# Designing a minibinder against Oligoflexus acylphosphatase

Our target was acylphosphatase from Oligoflexus.

Target sequence: MGKVAKRYYFKGRVQGVGFRYHTHSIAAAFPVQGFVQNLPDGRVEMHAEGEEEVLAALVEAIQDRFTGYIHSYEVQDVTALQLKGFEIRR

Starting binder sequence: LTRRERYQAMTEQELKETLAYTKSLEAAVVASANQRFRELEAEGAPQADVDLTQRLLRAALGHFGRVKALLEETIKAKQ

Here is the predicted structure of the unmutated complex.
Amino acid sequence: MGKVAKRYYFKGRVQGVGFRYHTHSIAAAFPVQGFVQNLPDGRVEMHAEGEEEVLAALVEAIQDRFTGYIHSYEVQDVTALQLKGFEIRR
Amino acid sequence: LTRRERYQAMTEQELKETLAYTKSLEAAVVASANQRFRELEAEGAPQADVDLTQRLLRAALGHFGRVKALLEETIKAKQ
Repeated sequence: MGKVAKRYYFKGRVQGVGFRYHTHSIAAAFPVQGFVQNLPDGRVEMHAEGEEEVLAALVEAIQDRFTGYIHSYEVQDVTALQLKGFEIRR
Repeated sequence: LTRRERYQAMTEQELKETLAYTKSLEAAVVASANQRFRELEAEGAPQADVDLTQRLLRAALGHFGRVKALLEETIKAKQ
């Protein structure tokens, strides 16, 4: 139980559909930090830092909003970057 | 391991501590979402932004509700 950092790689119809904008808006309502960005391979990367159960709730909220768009995602435990907010990166 | 399997391996005291901590995390999410509602209201944000925030809060409360219910069930099974 404690703060962790994770990277999520979302696959599906996730680019060109407002996914980054809405994920940023969703994350703004949670006590988390990180960023979201498009990858050249068509996936969207989300880096999120926060309490593990809060991150689980965040991902559930994202999946709920994008029902039918997210086909799968991968998650990695990563080293925290100690970010101050949640941003859209290019 | 599944969440159920992890909890089944924990002691009753560890489960009670986890339940209390889960409730505190839920409260933090609710507080954060309520602050977001106030920001959106102050900005005169479109209804779609308010609706999105409401939807995500509902999903988060559902998540925490399920986690708390499993913890409570597991605690009861150890009593």

Every structure and binding outcome here was predicted by computer, not measured.

## 1. Alanine 59 to valine

We began in the binder's third helix, changing alanine 59 to valine. The alanine rested against target Ala61. This binder was predicted to outperform the starting design and became the baseline. Valine kept Ala61 and also reached target Glu60 and Asp64, so its compact branch probably filled spare room along that helix.

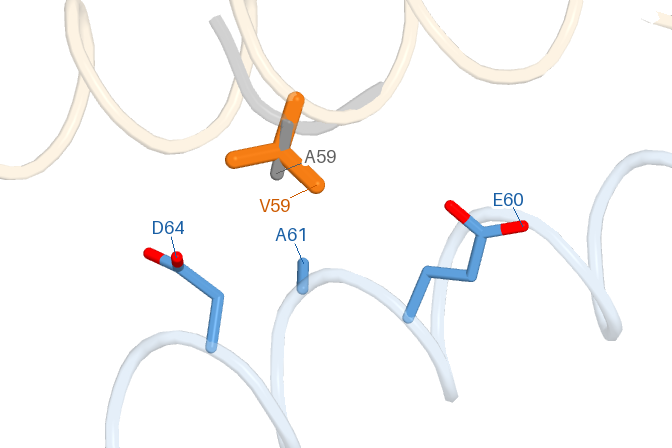
Binder alanine 59 to valine beside target Glu60, Ala61 and Asp64, with the old side chain gray, the new one orange and target residues blue. The close-ups each come from a single predicted structure, whose polar contacts are dashed; the text goes by what most predictions agree on, which may be fewer bonds.

## 2. Alanine 33 to isoleucine and histidine 63 to isoleucine

Next came alanine 33 to isoleucine, in the binder's second helix, with histidine 63 to isoleucine, in its third. Ala33 shared a backbone hydrogen bond with target Ala29. His63 hydrogen-bonded to target Glu53 and Glu60 and lay against Ala56 and Ala57.

Checked in silico, the pair looked like a large downgrade. Both isoleucines touched the target, but those hydrogen bonds vanished, and binder Ser32 and Ala60 left target Phe30. The fit may have loosened broadly, though we could not blame either edit alone.

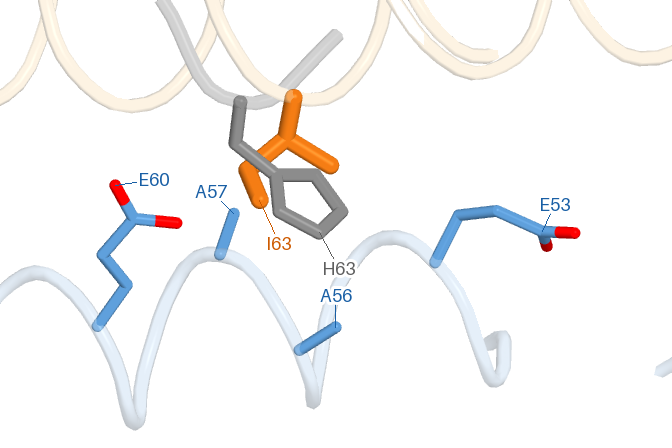
Binder histidine 63 to isoleucine, with target Glu53, Ala56, Ala57 and Glu60.

## 3. Serine 32 to alanine

Here we changed serine 32 to alanine. This second-helix serine hydrogen-bonded to the backbone of target Ala29 and touched Phe30 and Pro31. The resulting binder fell far below the baseline in the predictions. Alanine retained Phe30 and Pro31, but both Ser32's and Ala33's hydrogen bonds to the target disappeared. Perhaps alanine offered neither a hydroxyl nor enough bulk to steady this spot.

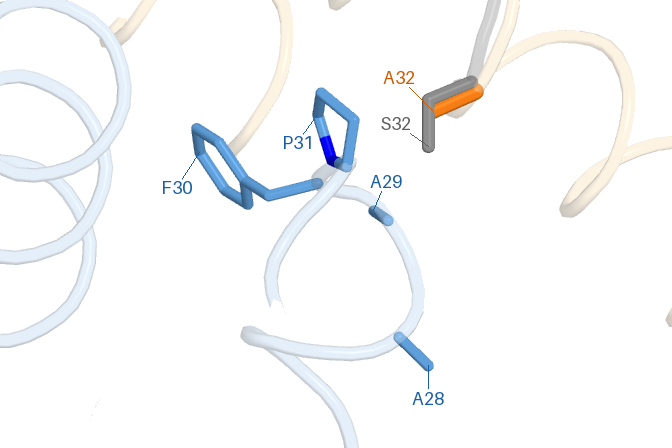
Binder serine 32 to alanine, with target Ala28, Ala29, Phe30 and Pro31.

## 4. Valine 59 to histidine

This round changed valine 59 to histidine, replacing a side chain nestled against target Glu60, Ala61 and Asp64. Predicted binding was far poorer than the baseline's. Histidine hydrogen-bonded to Asp64 but left Glu60 and Ala61, suggesting that its rigid ring could not settle against the helix.

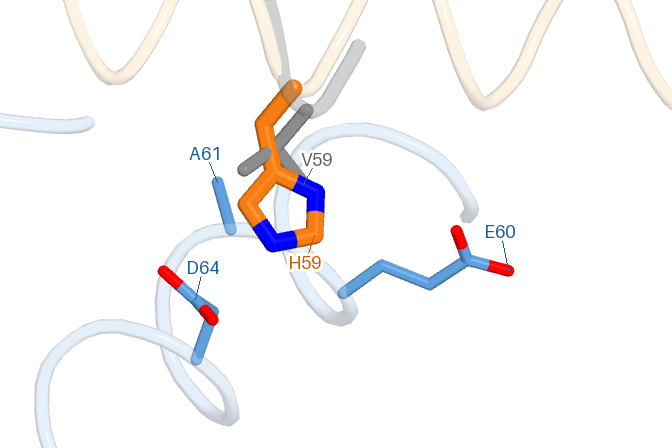
Binder valine 59 to histidine, with target Glu60, Ala61 and Asp64.

## 5. Threonine 18 to aspartate

We then tried threonine 18 to aspartate, where the binder's second helix only grazed target Met1. In silico, it looked like a wash, so threonine stayed. Aspartate sat more fully against Met1, but this peripheral contact probably contributed little.

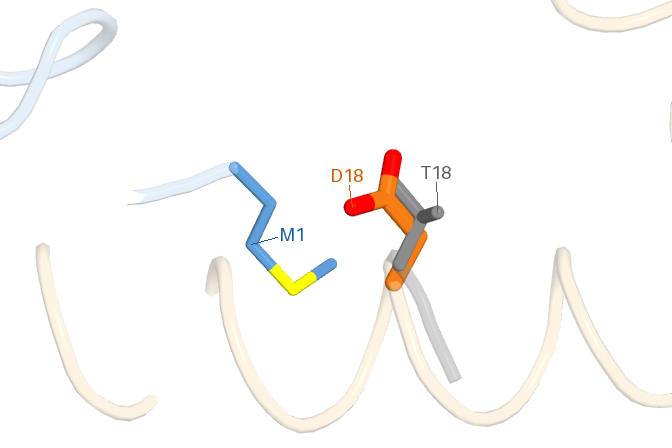
Binder threonine 18 to aspartate, with target Met1.

## 6. Valine 29 to proline

Farther along that helix came valine 29 to proline. The valine met a nonpolar patch formed by target Phe30, Pro31 and Val54. The proline variant was predicted to underperform the baseline badly, and it could not be placed reliably on the target. Proline cannot donate a backbone hydrogen bond, so it probably distorted the helix at an important contact.

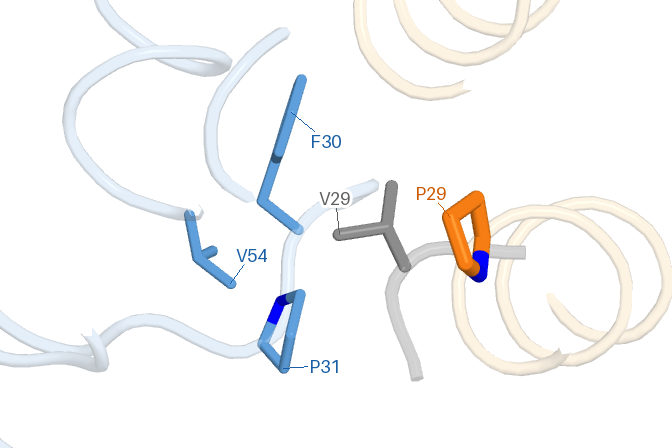
Binder valine 29 to proline, overlaid on the earlier design's pose, with target Phe30, Pro31 and Val54.

## 7. Alanine 33 to phenylalanine

Now we changed alanine 33 to phenylalanine, where the binder had made a backbone hydrogen bond to target Ala29. This version beat the baseline in predicted binding and replaced it. The ring lay against target Ala29 and Phe30. Covering that nonpolar surface apparently outweighed small losses, including binder Leu25's contact with target Val54.

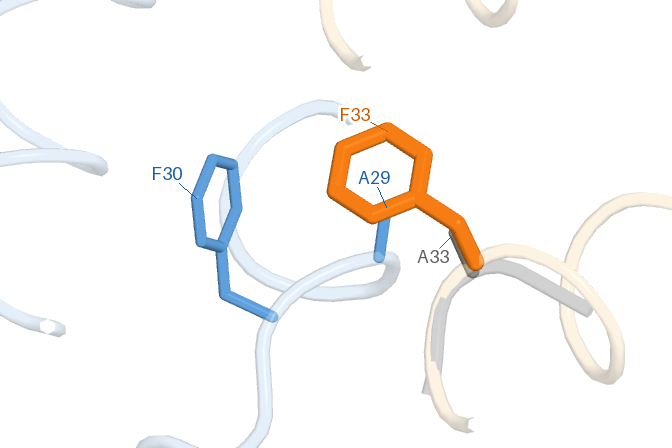
Binder alanine 33 to phenylalanine, with target Ala29 and Phe30.

## 8. Serine 32 to leucine

Next door, we tried serine 32 to leucine. Serine still hydrogen-bonded to target Ala29 and touched Pro31. Computationally, this looked like an even trade, and we kept serine. Leucine held Pro31 without the hydrogen bond, so that bond was dispensable here. Leucine's bulk may have compensated where alanine could not, or the new Phe33 may have made the site more forgiving.

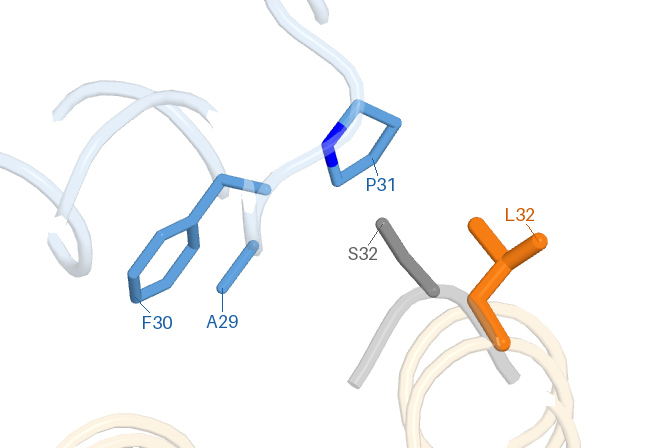
Binder serine 32 to leucine, with target Ala29, Phe30 and Pro31.

## 9. Arginine 36 to tyrosine and histidine 63 to serine

This round paired arginine 36 to tyrosine with histidine 63 to serine. Arg36, in the second helix, touched target Ala29, while His63 spanned target Glu53, Ala56, Ala57 and Glu60. The binder bearing both was predicted to underperform the baseline.

Tyrosine kept Ala29. Serine touched Ala57 and hydrogen-bonded to Glu60, but lost Glu53 and Ala56. That shrinking coverage was a plausible cause, although the edits were not separated.

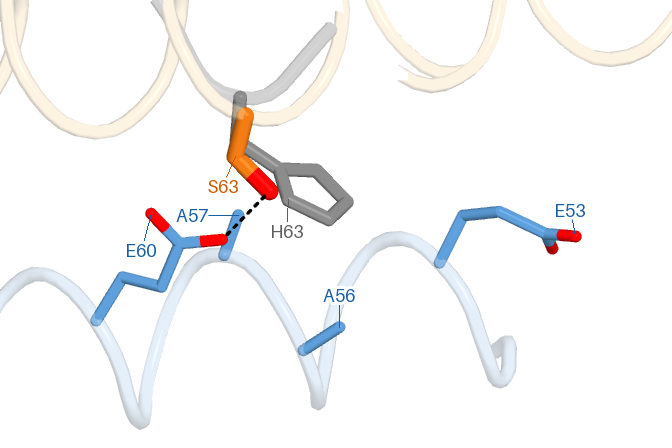
Binder histidine 63 to serine, with target Glu53, Ala56, Ala57 and Glu60.

## 10. Histidine 63 to tyrosine

We also tried histidine 63 to tyrosine on its own, replacing the ring that bridged target Glu53 and Glu60. Predicted binding dropped far below the baseline's, and no dependable bound arrangement emerged. We had no contacts to explain this, though tyrosine's hydroxyl-tipped ring may have been too long for the site.

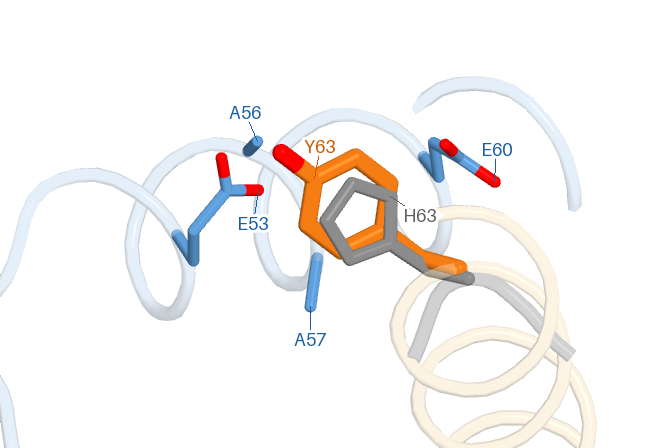
Binder histidine 63 to tyrosine, overlaid on the earlier design's pose, with target Glu53, Ala56, Ala57 and Glu60.

## 11. Threonine 53 to leucine

Then came threonine 53 to leucine, at a third-helix position with no consistent target contact. In silico, it looked like an upgrade, and it joined the baseline. Leucine only brushed target Ala29, which hardly explained the gain. It favors helices more than threonine does, so it may have steadied the binder itself.

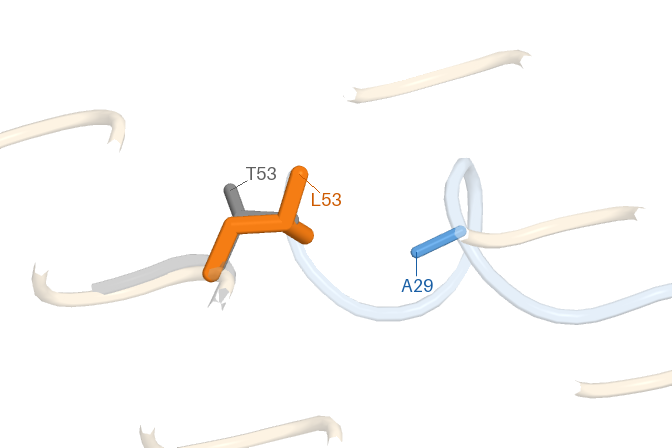
Binder threonine 53 to leucine, with target Ala29.

## 12. Leucine 56 to alanine and histidine 63 to phenylalanine

We combined leucine 56 to alanine with histidine 63 to phenylalanine, both in the third helix. Leu56 touched target Ile26 and Ala61, and His63 still hydrogen-bonded to target Glu53 and Glu60. This binder outperformed the baseline in the predictions, and both edits were carried forward.

Alanine kept only Ile26. Phenylalanine gave up the hydrogen bonds but covered target Glu53, Ala56, Ala57 and Glu60, while binder Phe33 gained a backbone hydrogen bond to target Ala29. A nonpolar ring may have suited those alanines and the glutamates' carbon stems, and trimming Leu56 may have eased the fit. Neither edit could claim the credit alone.

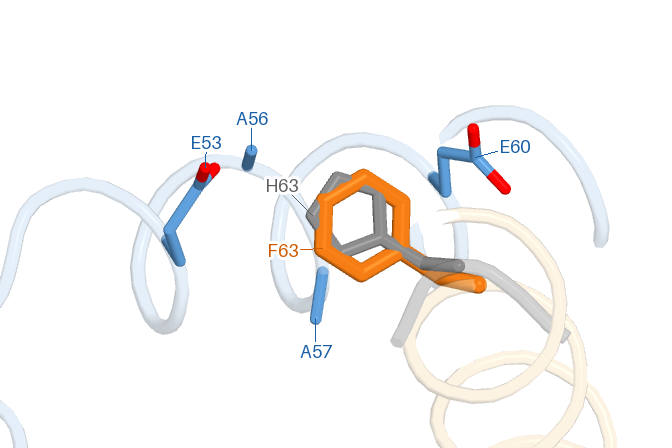
Binder histidine 63 to phenylalanine, with target Glu53, Ala56, Ala57 and Glu60.

## 13. Arginine 3 to phenylalanine

In the binder's first helix, we changed arginine 3 to phenylalanine. Arginine formed a salt bridge with target Glu53. The variant matched the baseline in predicted binding and was not kept. Its ring touched target Glu53 and Ala56, while binder Arg6 paired with target Glu52 and binder Tyr21 left target Met1. Gains and losses seemingly canceled.

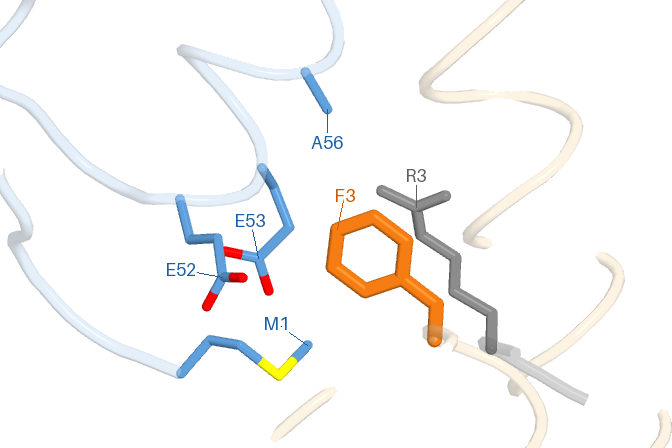
Binder arginine 3 to phenylalanine, with target Met1, Glu52, Glu53 and Ala56.

## 14. Leucine 52 to phenylalanine

Next was leucine 52 to phenylalanine, where the third helix met target His22, Ile26 and Arg65. The computed result was a wash, so leucine remained. Phenylalanine kept those partners and added target Ser25, suggesting that leucine already covered the useful surface.

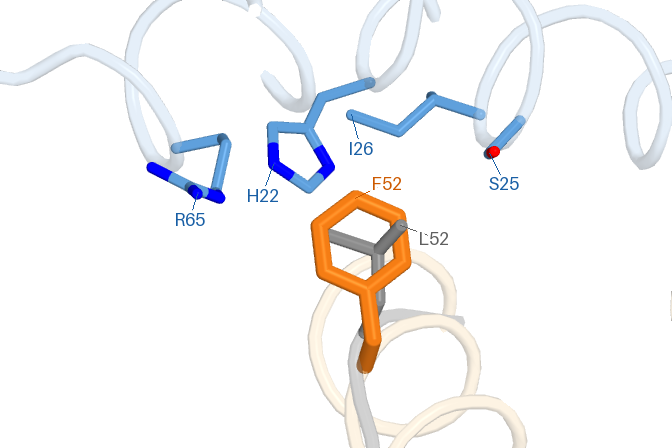
Binder leucine 52 to phenylalanine, with target His22, Ser25, Ile26 and Arg65.

## 15. Leucine 25 to phenylalanine and arginine 36 to lysine

In the second helix, we paired leucine 25 to phenylalanine with arginine 36 to lysine. Leu25 touched target Glu51, Glu53 and Val54, and Arg36 touched target Ala29. This binder was predicted to perform like the baseline, which stood. Lysine kept Ala29 and phenylalanine added target Met1, but binder Tyr21 lost its hydrogen bonds to Met1 and Glu51, perhaps offsetting any gain.

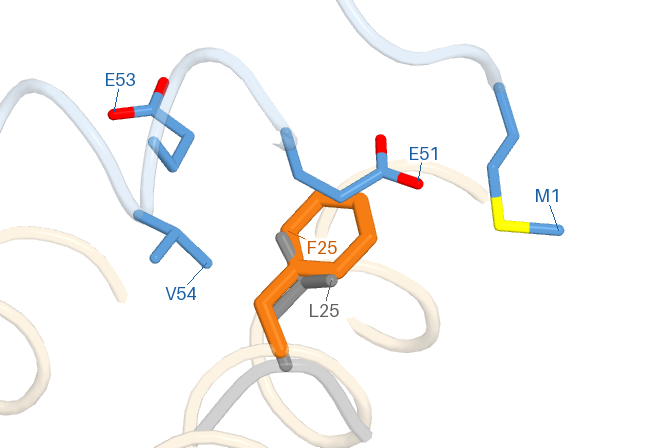
Binder leucine 25 to phenylalanine, with target Met1, Glu51, Glu53 and Val54.

## 16. Phenylalanine 63 to leucine

We tried phenylalanine 63 to leucine, replacing the ring over target Glu53, Ala56, Ala57 and Glu60. Predicted binding was about level with the baseline's, so phenylalanine stayed. Leucine touched only Ala56 and Glu60, while binder Arg6 gained a salt bridge to target Glu53. An aromatic ring was apparently not essential in this design.

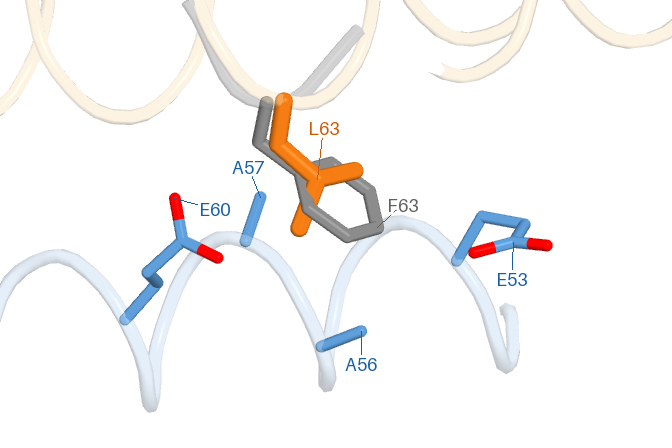
Binder phenylalanine 63 to leucine, with target Glu53, Ala56, Ala57 and Glu60.

## 17. Valine 59 to glutamine

This round changed valine 59 to glutamine, at the site facing target Glu60, Ala61 and Asp64. In silico, it looked like little change, and valine remained. Glutamine retained Ala61 and Asp64. Its flexible chain may have found a fit that histidine's ring could not.

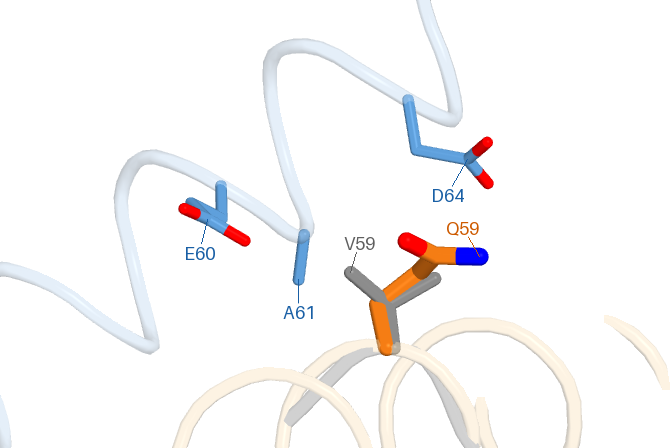
Binder valine 59 to glutamine, with target Glu60, Ala61 and Asp64.

## What this target wanted

The best design came from round 12 and carried Phe33, Leu53, Ala56, Val59 and Phe63. It was predicted to bind far better than the starting binder, with a confidently modelled interface.

Final binder sequence: LTRRERYQAMTEQELKETLAYTKSLEAAVVASFNQRFRELEAEGAPQADVDLLQRALRVALGFFGRVKALLEETIKAKQ

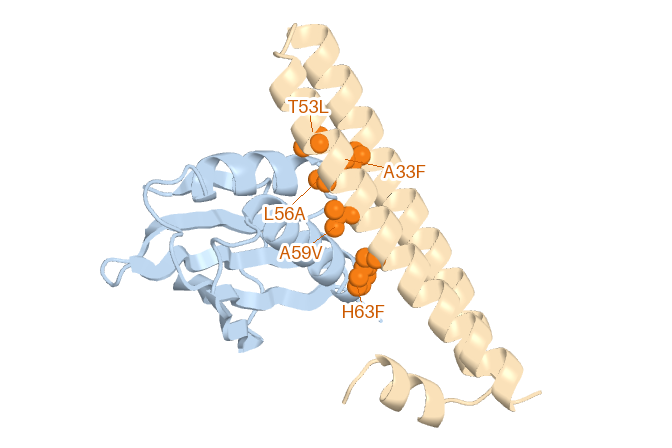
The final complex, with the target pale blue, the binder pale orange and side chains that differ from the start as orange spheres.

The predictions favored nonpolar coverage from the binder's second and third helices. In the second, Val29 met target Phe30, Pro31 and Val54, and an aromatic ring at 33 covered target Ala29 and Phe30. Binder position 32 accepted serine or leucine.

In the third helix, the predictions favored compact valine or flexible glutamine at 59, against target Ala61 and Asp64, and leucine at 53. They also favored phenylalanine or leucine at 63, over target Ala56 and Glu60, though both were seen only alongside the binder's small Ala56.

Polar contacts completed the modelled interface, with binder Tyr21, Arg55 and Arg66 meeting target Glu51, Asp64 and Glu60, respectively. Those binder residues were never varied. Extra ring contacts at binder positions 3, 25 and 52 brought no clear predicted gain.

The predictions argued against proline at binder position 29, alanine at 32, histidine at 59 and tyrosine at 63. Isoleucines at 33 and 63, and tyrosine at 36 with serine at 63, were disfavored as pairs.